Antibody Fv variants against a Cyanophyceae GIY-YIG domain-containing protein

Target, the GIY-YIG domain-containing protein: MTSGIYIMTNKSNGNRYVGYSENIEVSYAENIRQLKEGTFGKKFESLVRDFETFGENAFICGVLEVTANDSSLMEKRSKYWKDLIQSEYNQHSS

Starting Fv, heavy (HC) and light (LC) chains, each numbered sequentially: VH: QVQLVQSGAEVKKPGASVKVSCKASGYTSTEDYIHWVRQAPGQGLEWMGRIELDYGATKYAPRLQDRVTMTRDTSTSTVYMELSSLRSEDTAVYYCARQYFDTPLTIGVWGQGTTVTVSS VL: DVVMTQSPLSLPVTLGQPASISCKSSQSFDELLGLDPLNWFQQRPGQSPRRLIYKVSDRASGVPDRFSGSGSGTDFTLKISRVEAEDVGVYYCMQFLPDLITFGQGTRLEIK

Backbone model:
């Protein structure tokens, strides 16, 4: 069980999603399942569209940082990574 | 200006443990990381692991994870690295180095090093 | 596991001449992150390592502009435009990802 900050990257266009979880491997698998079933969160429309367009095989996952299982710490470190890499799938849609 | 000051040289027998300290002087963010890197005589640098100061979260190199423990004392701005079940190949200079919380993907200031000699 | 391979391992250079050190990574992180977390360190004889370059090409504070870094993907280079006597030492590349630091073997720079 790995708690921390993770990334999902679309290899086809370089767009990235940063998330955090107390169990990264489970959360990644759950994200993929929700994307396949069309139940992934509505505010992530660009990620959903890209998943439909490029397919699962375009996406790679990585652990950015292992952290203590503490939501406050994970939120702070998640913000650090989002700001550092400018993750496109985390940007507010306008 | 931040400096890292490490504890003095140690001589140990095989099977013992060693605990090296690293004290930060100057301003210290509790969100920073302290990394430990060792260098055997005439050899390159080997990363051992790191500790995040605010919550004590650790990540250890897989080769050492069964024998290394890192802790911190935020009241004294000091981190500790303990290596157990020492072997002669653990003879090295042990460095601490600081990763600032907001610095992109690098480590900056290094301590002066602590020589640990393991001999029978 | 990421492996960082430096070449040459020994680099004798005439004072005032350029030097070039190669670092190759077994794995690219640019695709995952959109950046290359490649660092260069200098270790003078009897001293602790000193940061020279981070993020491939960004010089650390106090590092002379005769040091430059370049590269992308898996292939990176440190250049010294004019080697000075104080540049004698061992140079390490380091990749910082994913929360695992990996050093190259080191390149020993000596004056001929």
């Amino acid at each position: 069980m790995t708690s921390g900050i993770y990334i999902m990257t679309n290899k086809s266009n370089g767009n990235r999603y940063v998330g955090y979880s107390e169990n990264i491997e489970v959360s990644y698998a759950e994200n993929i399942r929700q994307l396949k079933e069309g139940t992934f969160g509505k505010k992530f429309e660009s990620l959903v569209r890209d998943f439909e367009t490029f397919g699962e095989n375009a996406f790679i996952c990585g652990v950015l940082e292992v952290t203590a299982n503490d939501s406050s710490l994970m939120e702070k470190r998640s913000k650090y990574w989002k700001d550092l890499i400018q993750s496109e799938y985390n940007q507010h849609s306008s | 200006q931040v400096q890292l000051v490490q504890s003095g040289a140690e001589v140990k027998k095989p099977g013992a443990s060693v605990k090296v300290s690293c004290k930060a002087s100057g301003y210290t963010s509790t969100e920073d990381y302290i990394h430990w890197v060792r260098q055997a005589p005439g050899q390159g640098l080997e990363w051992m692991g790191r500790i995040e100061l605010d919550y004590g979260a650790t990540k250890y190199a897989p080769r050492l994870q069964d024998r290394v423990t890192m802790t911190r004392d935020t009241s004294t701005s000091t981190v500790y690295m303990e290596l157990s079940s020492l072997r002669s190949e653990d003879t090295a200079v042990y460095y601490c180095a600081r990763q600032y919380f907001d610095t992109p993907l690098t480590i900056g200031v290094w301590g002066q090093g602590t020589t640990v000699t393991v001999s029978s | 596991d990421v492996v960082m391979t430096q070449s040459p391992l020994s680099l004798p250079v005439t004072l005032g001449q350029p030097a070039s050190i190669s670092c190759k990574s077994s794995q690219s992180f640019d695709e995952l992150l959109g950046l290359d977390p490649l660092n260069w360190f200098q270790q003078r004889p009897g001293q602790s390592p000193r940061r020279l370059i981070y993020k491939v090409s960004d010089r650390a504070s106090g590092v002379p502009d005769r040091f430059s870094g370049s590269g992308s993907g898996t292939d990176f280079t440190l250049k010294i435009s004019r080697v000075e006597a104080e540049d004698v030492g061992v140079y390490y590349c380091m990749q910082f990802l994913p929360d695992l630091i990996t050093f190259g073997q080191g390149t020993r720079l000596e004056i001929k």

All structures and binding effects here are computed predictions, not measurements.

1. In which direction does HC Y33D + HC Y55S push binding? Sharply downward, the prediction says. In the starting design, the reference until a variant beats it, HC Y33 hydrogen-bonds to target E65 and HC Y55 rests against target A68, D70 and L73. The variant cannot be placed reliably, but shortening both side chains probably sacrifices these contacts.

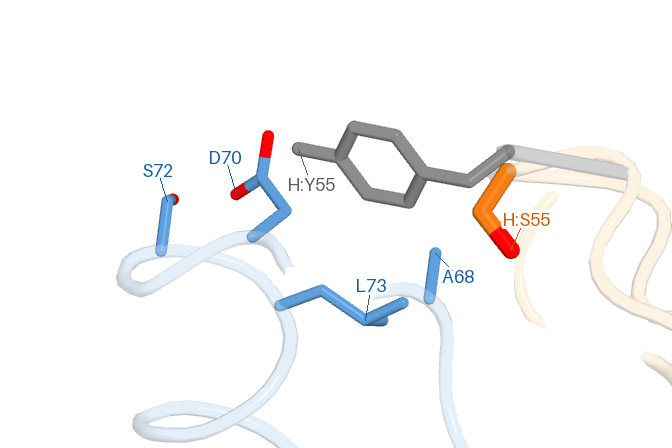
HC Y55S overlaid on the reference pose near target A68, D70 and L73, with the old side chain gray, the new one orange and target residues blue. Throughout, dashed lines are the polar contacts of just the one model drawn; the text goes by what most predictions agree on, which may be fewer bonds.

2. Would I regret ordering HC E52K + HC Y55R? Probably; predicted binding is far worse. In the reference, HC E52 grazes target L73 beside the patch that HC Y55 covers. No dependable pose emerges, so it is only an inference that two long cations suit this partly nonpolar surface poorly.

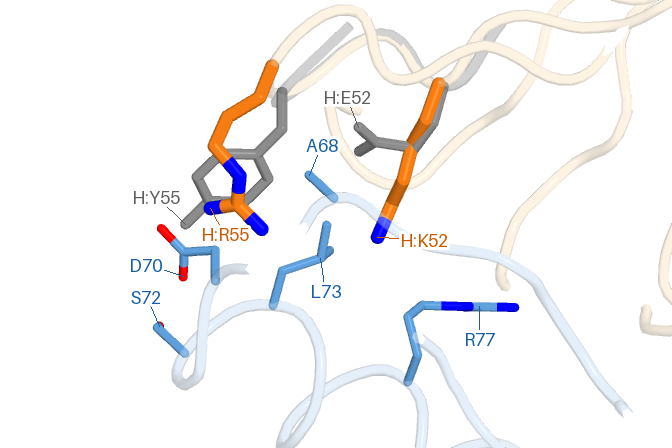
HC E52K + HC Y55R overlaid on the reference pose near target D70, L73 and R77.

3. Is HC Y55H + LC L35I a better, worse or equivalent binder? Better, as modelled, and it becomes the reference. HC H55 keeps the tyrosine's packing against target A68, D70 and L73 while its polar ring adds a hydrogen bond to D70. LC I35 settles against target L84, which leucine only brushes. Either replacement could supply the gain.

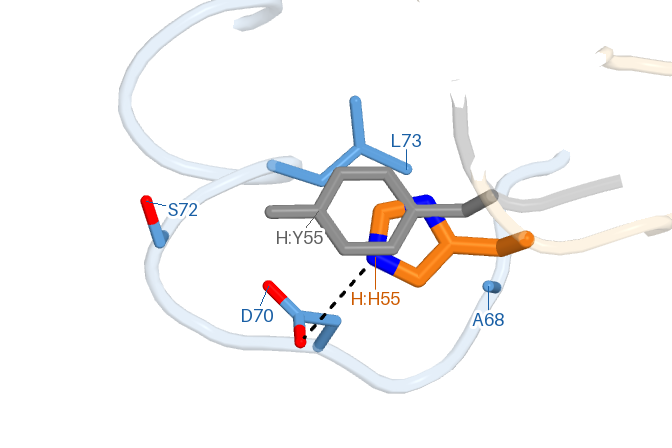
HC Y55H beside target A68, D70, S72 and L73.

4. How is binding affected by LC L32K + LC D99L? Very negatively, by prediction. LC L32 normally lies against target I7, I60 and G62, and LC D99 hydrogen-bonds to the backbone of target V66. The variant has no trustworthy pose, but lysine would bring charge to a hydrophobic patch, and a leucine side chain cannot hydrogen-bond.

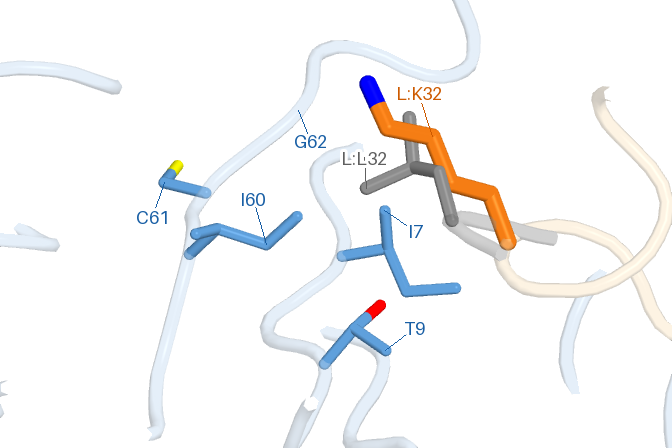
LC L32K with target I7, T9, I60 and G62.

5. Is binding impaired by LC L32F + LC I35Y? Yes, severe impairment is predicted. Rings replace the aliphatic side chains that meet the target's I7 patch and its helix residue L84. They may be too bulky, though the pose is too uncertain to tell.

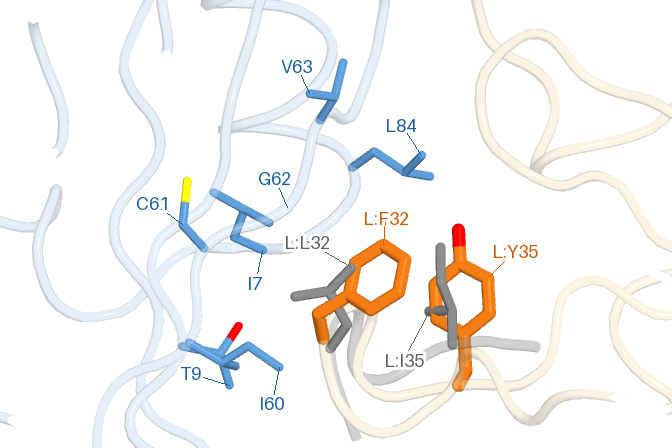
LC L32F + LC I35Y with target I7, I60, G62 and L84.

6. Which way does HC F101Y + LC L32F move binding? Far downward in the model. HC Y101 trades packing against target K76 for Y80 and loses its backbone hydrogen bond to target R77. LC F32 still reaches target I7 and I60 but gives up G62 and the backbone bond to R16. Even conservative enlargements seem able to unseat these loops.

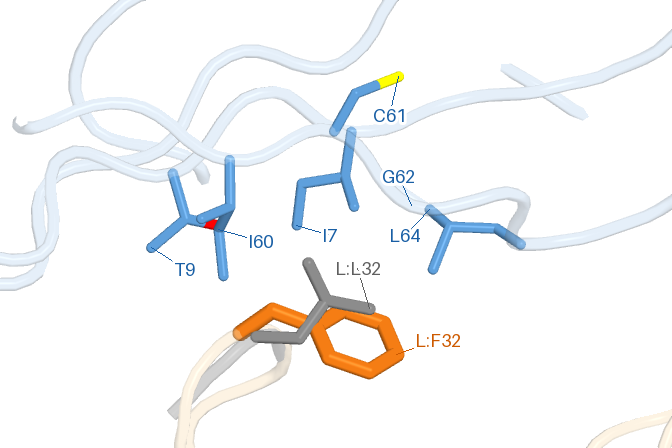
LC L32F among target I7, T9, I60, G62 and L64.

7. Is HC D102E + LC L32F an order I'd regret? Probably; computed binding gets worse. HC residue 102 only skims target Y80 with either acid. LC F32 loses target G62 and the backbone bond to T9, while neighboring LC E31 leaves target K11 and I60. The contacts point toward the phenylalanine, without isolating it.

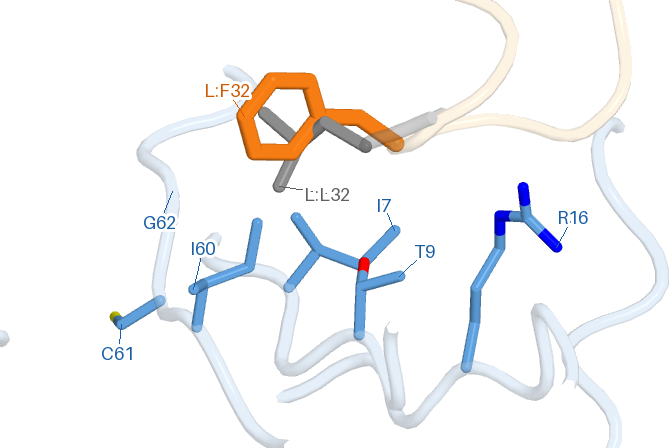
LC L32F with target I7, T9, R16, I60 and G62.

8. Evaluate HC F101Y + LC L97G: better, worse or equivalent? A worse binder is predicted. HC Y101 retains only glancing contact with target R77 and Y80, whereas phenylalanine lies along target K76 and R77. LC G97 has no side chain to offer target W81, and LC P98 shifts from W81 to target L64.

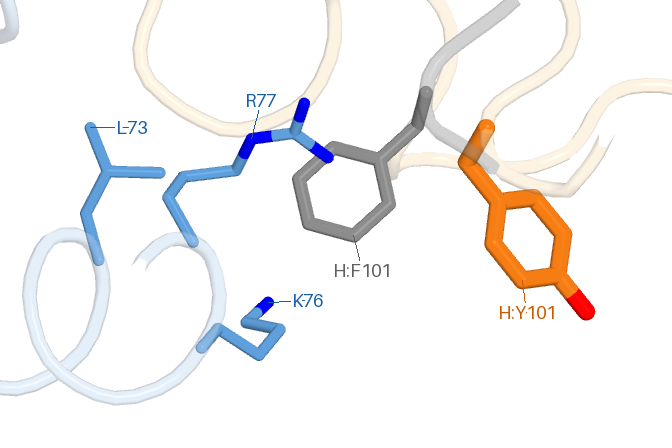
HC F101Y beside target L73, K76 and R77.

9. How does LC L32Y + LC L33I affect binding? Negatively, as computed. LC Y32 keeps target I60 and G62 but loses I7, and the backbone bond to target R16 passes to LC I33. LC E31 again leaves target K11 and I60, suggesting a poorer fit for the surrounding loop.

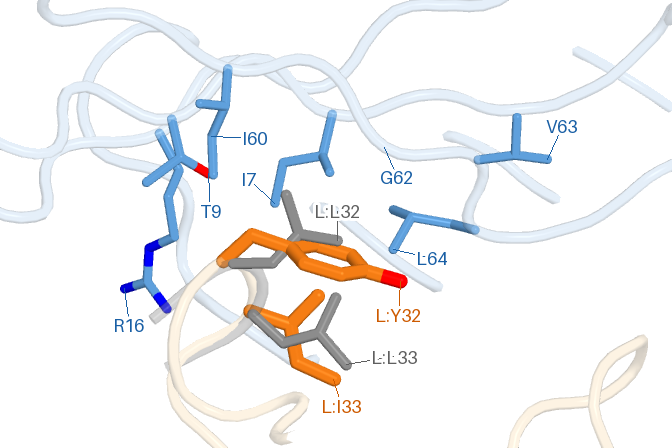
LC L32Y + LC L33I with target I7, R16, I60 and G62.

10. Does HC T103D + LC D30L impair binding? Not at all; predicted binding is enhanced, making this the reference. HC D103 gains a backbone hydrogen bond to target Y80, and HC Y33 now engages target R77. These gains apparently outweigh losing the backbone bond from LC D30 to target R16 and the contact of HC P104 with target L84. Neither replacement can take sole credit.

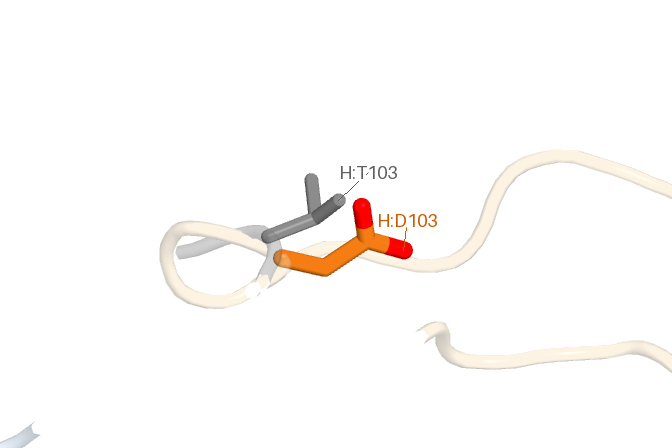
HC T103D, with no target residue near enough to draw.

11. In which direction does HC Y33D + LC L32F push binding? Steeply downward, by prediction. HC D33 forms salt bridges with target K76 and R77, but the tyrosine's hydrogen bond to target E65 disappears, as does the bridge from HC E31 to K76. HC R50 comes close to the similarly charged target R77, and LC F32 loses its backbone bonds. The new salt bridges evidently fail to compensate.

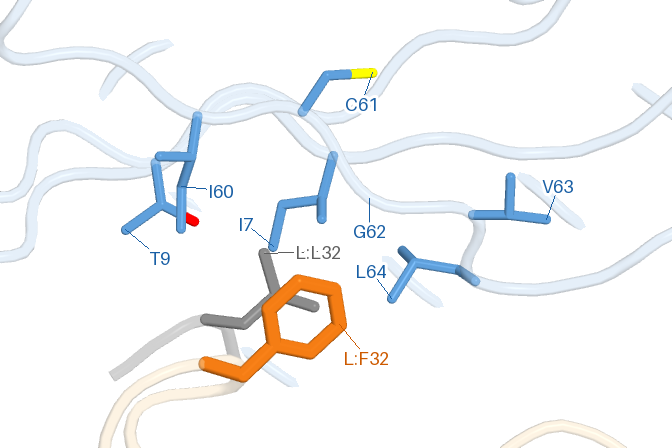
LC L32F near target I7, T9, G62 and L64.

12. Would I regret choosing HC E31Q + LC L32Y? Probably; binding is expected to worsen. Neutral HC Q31 cannot keep the salt bridge to target K76. LC Y32 finds a hydrogen bond to the backbone of target V63 but surrenders target I60 and the bonds to T9 and R16.

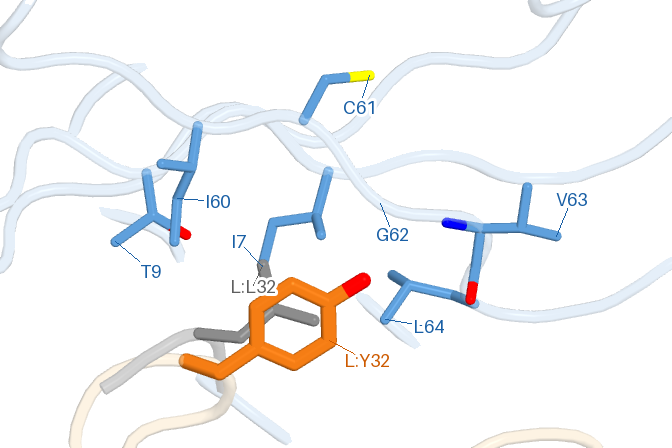
LC L32Y with target I7, I60, G62 and V63.

13. Does HC R50W + HC F101E make a better, worse or equivalent binder? A far worse one, as modelled. HC W50 lacks the arginine's hydrogen bond to the backbone of target V66. HC E101 makes no lasting contact where phenylalanine covers target L73, K76 and R77. Despite its positive charges, this patch seems to prefer a ring lying along its hydrocarbon portions.

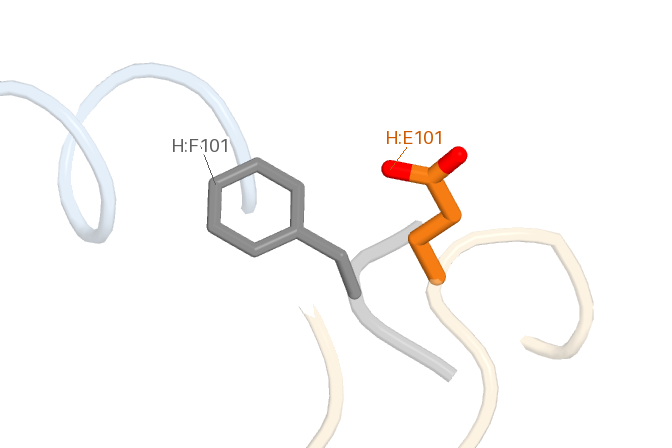
HC F101E, with the reference binder overlaid on the new pose and no target residue near enough to draw.

14. How is binding affected by HC A57L + LC L97M? Positively, the prediction says, and both replacements enter the reference. HC L57 reaches target V66 and T67, in place of alanine's contact with A68. Flexible LC M97 fits against target L64 and W81, where leucine merely grazes W81. Both plausibly bury more nonpolar surface.

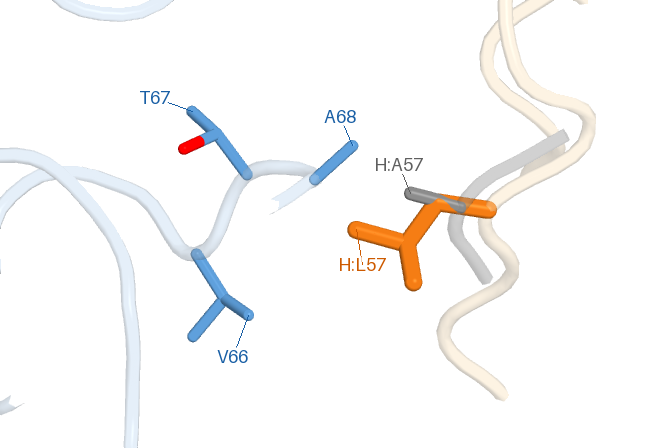
HC A57L beside target V66, T67 and A68.

15. Is binding impaired by HC F101D + LC P98M? Yes, in the model. HC D101 keeps the backbone bond to target R77 but loses the ring's packing. LC M98 meets target G62 and V63 instead of E65 and W81. HC Y33 also lets go of target R77, and HC R50 loses its bond to target V66.

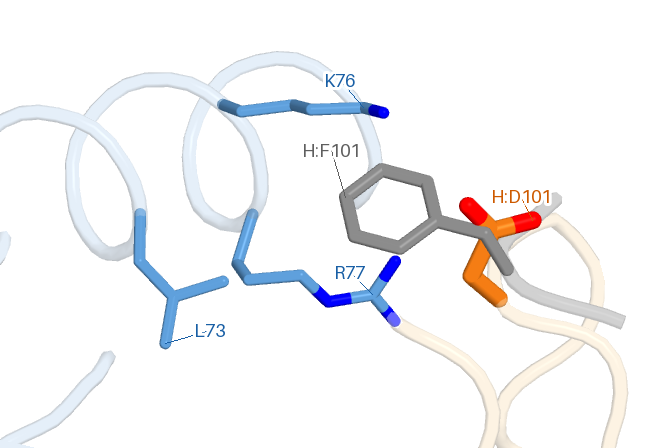
HC F101D with target L73, K76 and R77.

16. Which way does LC L33W + LC P98W send binding? Downward, as computed. LC W33 lies against target L64 and W81, and LC W98 extends proline's contacts to target R77 and Y80. However, HC R50 and LC D99 both lose their hydrogen bonds to the backbone of target V66, so the added bulk may displace these polar anchors.

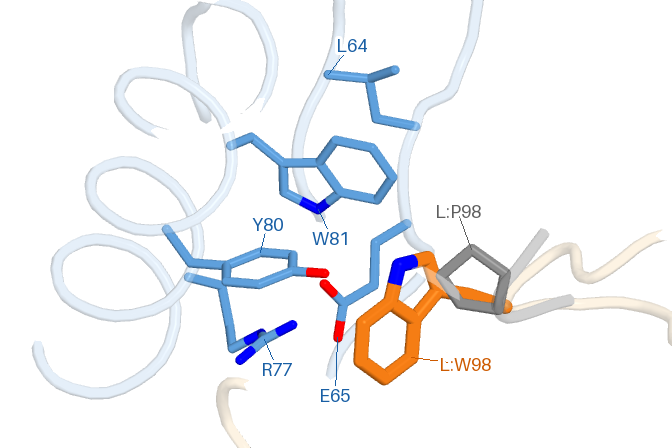
LC P98W among target L64, E65, R77, Y80 and W81.

17. Is LC G34R + LC I35A something I'd regret ordering? Probably; predicted binding declines. LC R34 gains a salt bridge to target E88 and a bond to the backbone of target G14, but sits against the positive target R16. LC A35 appears too short to reach target L84 and I85, and LC E31 loses its hold on target K11, R16 and I60.

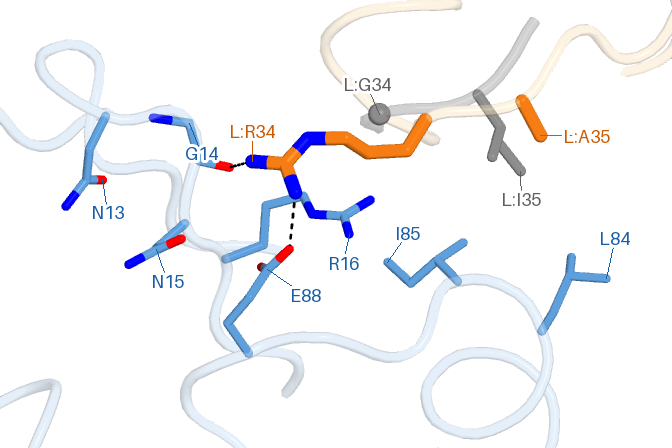
LC G34R + LC I35A with target G14, R16, L84, I85 and E88.

18. Evaluate HC F101Y + LC L32F on the current reference: better, worse or equivalent? Far worse by prediction, as in variant 6. Both residues keep their backbone bonds this time, yet HC Y101 loses the packing along target L73, K76 and R77, and both LC F32 and LC E31 lose target I60. Backbone bonds seem insufficient without side-chain fit.

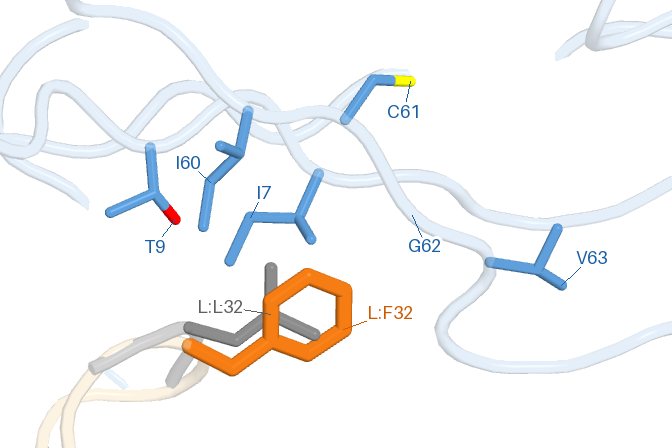
LC L32F beside target I7, T9, I60 and G62.

The best design is variant 14, predicted to bind far better than the start, with a confidently modelled interface. It carries HC Y55H + HC A57L + HC T103D + LC D30L + LC L35I + LC L97M.

Its sequence: VH: QVQLVQSGAEVKKPGASVKVSCKASGYTSTEDYIHWVRQAPGQGLEWMGRIELDHGLTKYAPRLQDRVTMTRDTSTSTVYMELSSLRSEDTAVYYCARQYFDDPLTIGVWGQGTTVTVSS VL: DVVMTQSPLSLPVTLGQPASISCKSSQSFLELLGIDPLNWFQQRPGQSPRRLIYKVSDRASGVPDRFSGSGSGTDFTLKISRVEAEDVGVYYCMQFMPDLITFGQGTRLEIK

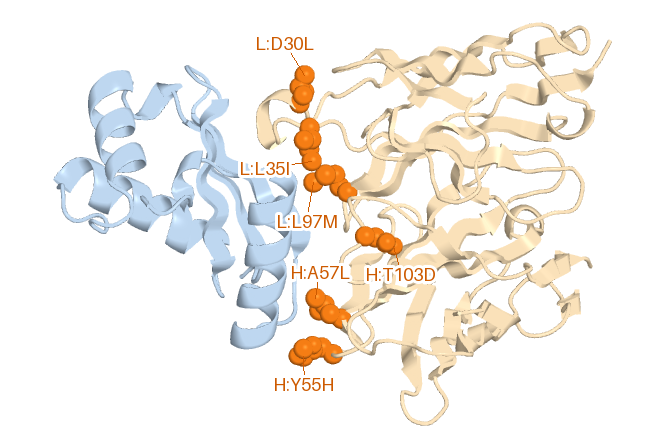
The whole final complex, with the target pale blue, the binder pale orange and side chains that differ from the start as orange spheres.

Along the target's helical surface, the predictions favor phenylalanine at HC 101 against L73, K76 and R77, an acid at HC 31 for K76, and backbone bonds from HC D103 and HC L105 to Y80. Nonpolar HC L105, LC I35, LC M97 and LC P98 cover the patch formed by target W81, L84 and I85.

On the target's strands and adjoining loop, they favor leucine at LC 32 against I7, I60 and G62, tyrosine at HC 33 for E65, histidine at HC 55 for D70, and leucine at HC 57 against V66 and T67. Polar HC R50 and LC D99 hold the backbone of target V66.

Replacements all come in pairs, so individual blame is uncertain, but the predictions argue against rings or lysine at LC 32, tyrosine or acids at HC 101, shorter side chains at HC 33 or LC 35, and added bulk or charge that displaces existing contacts.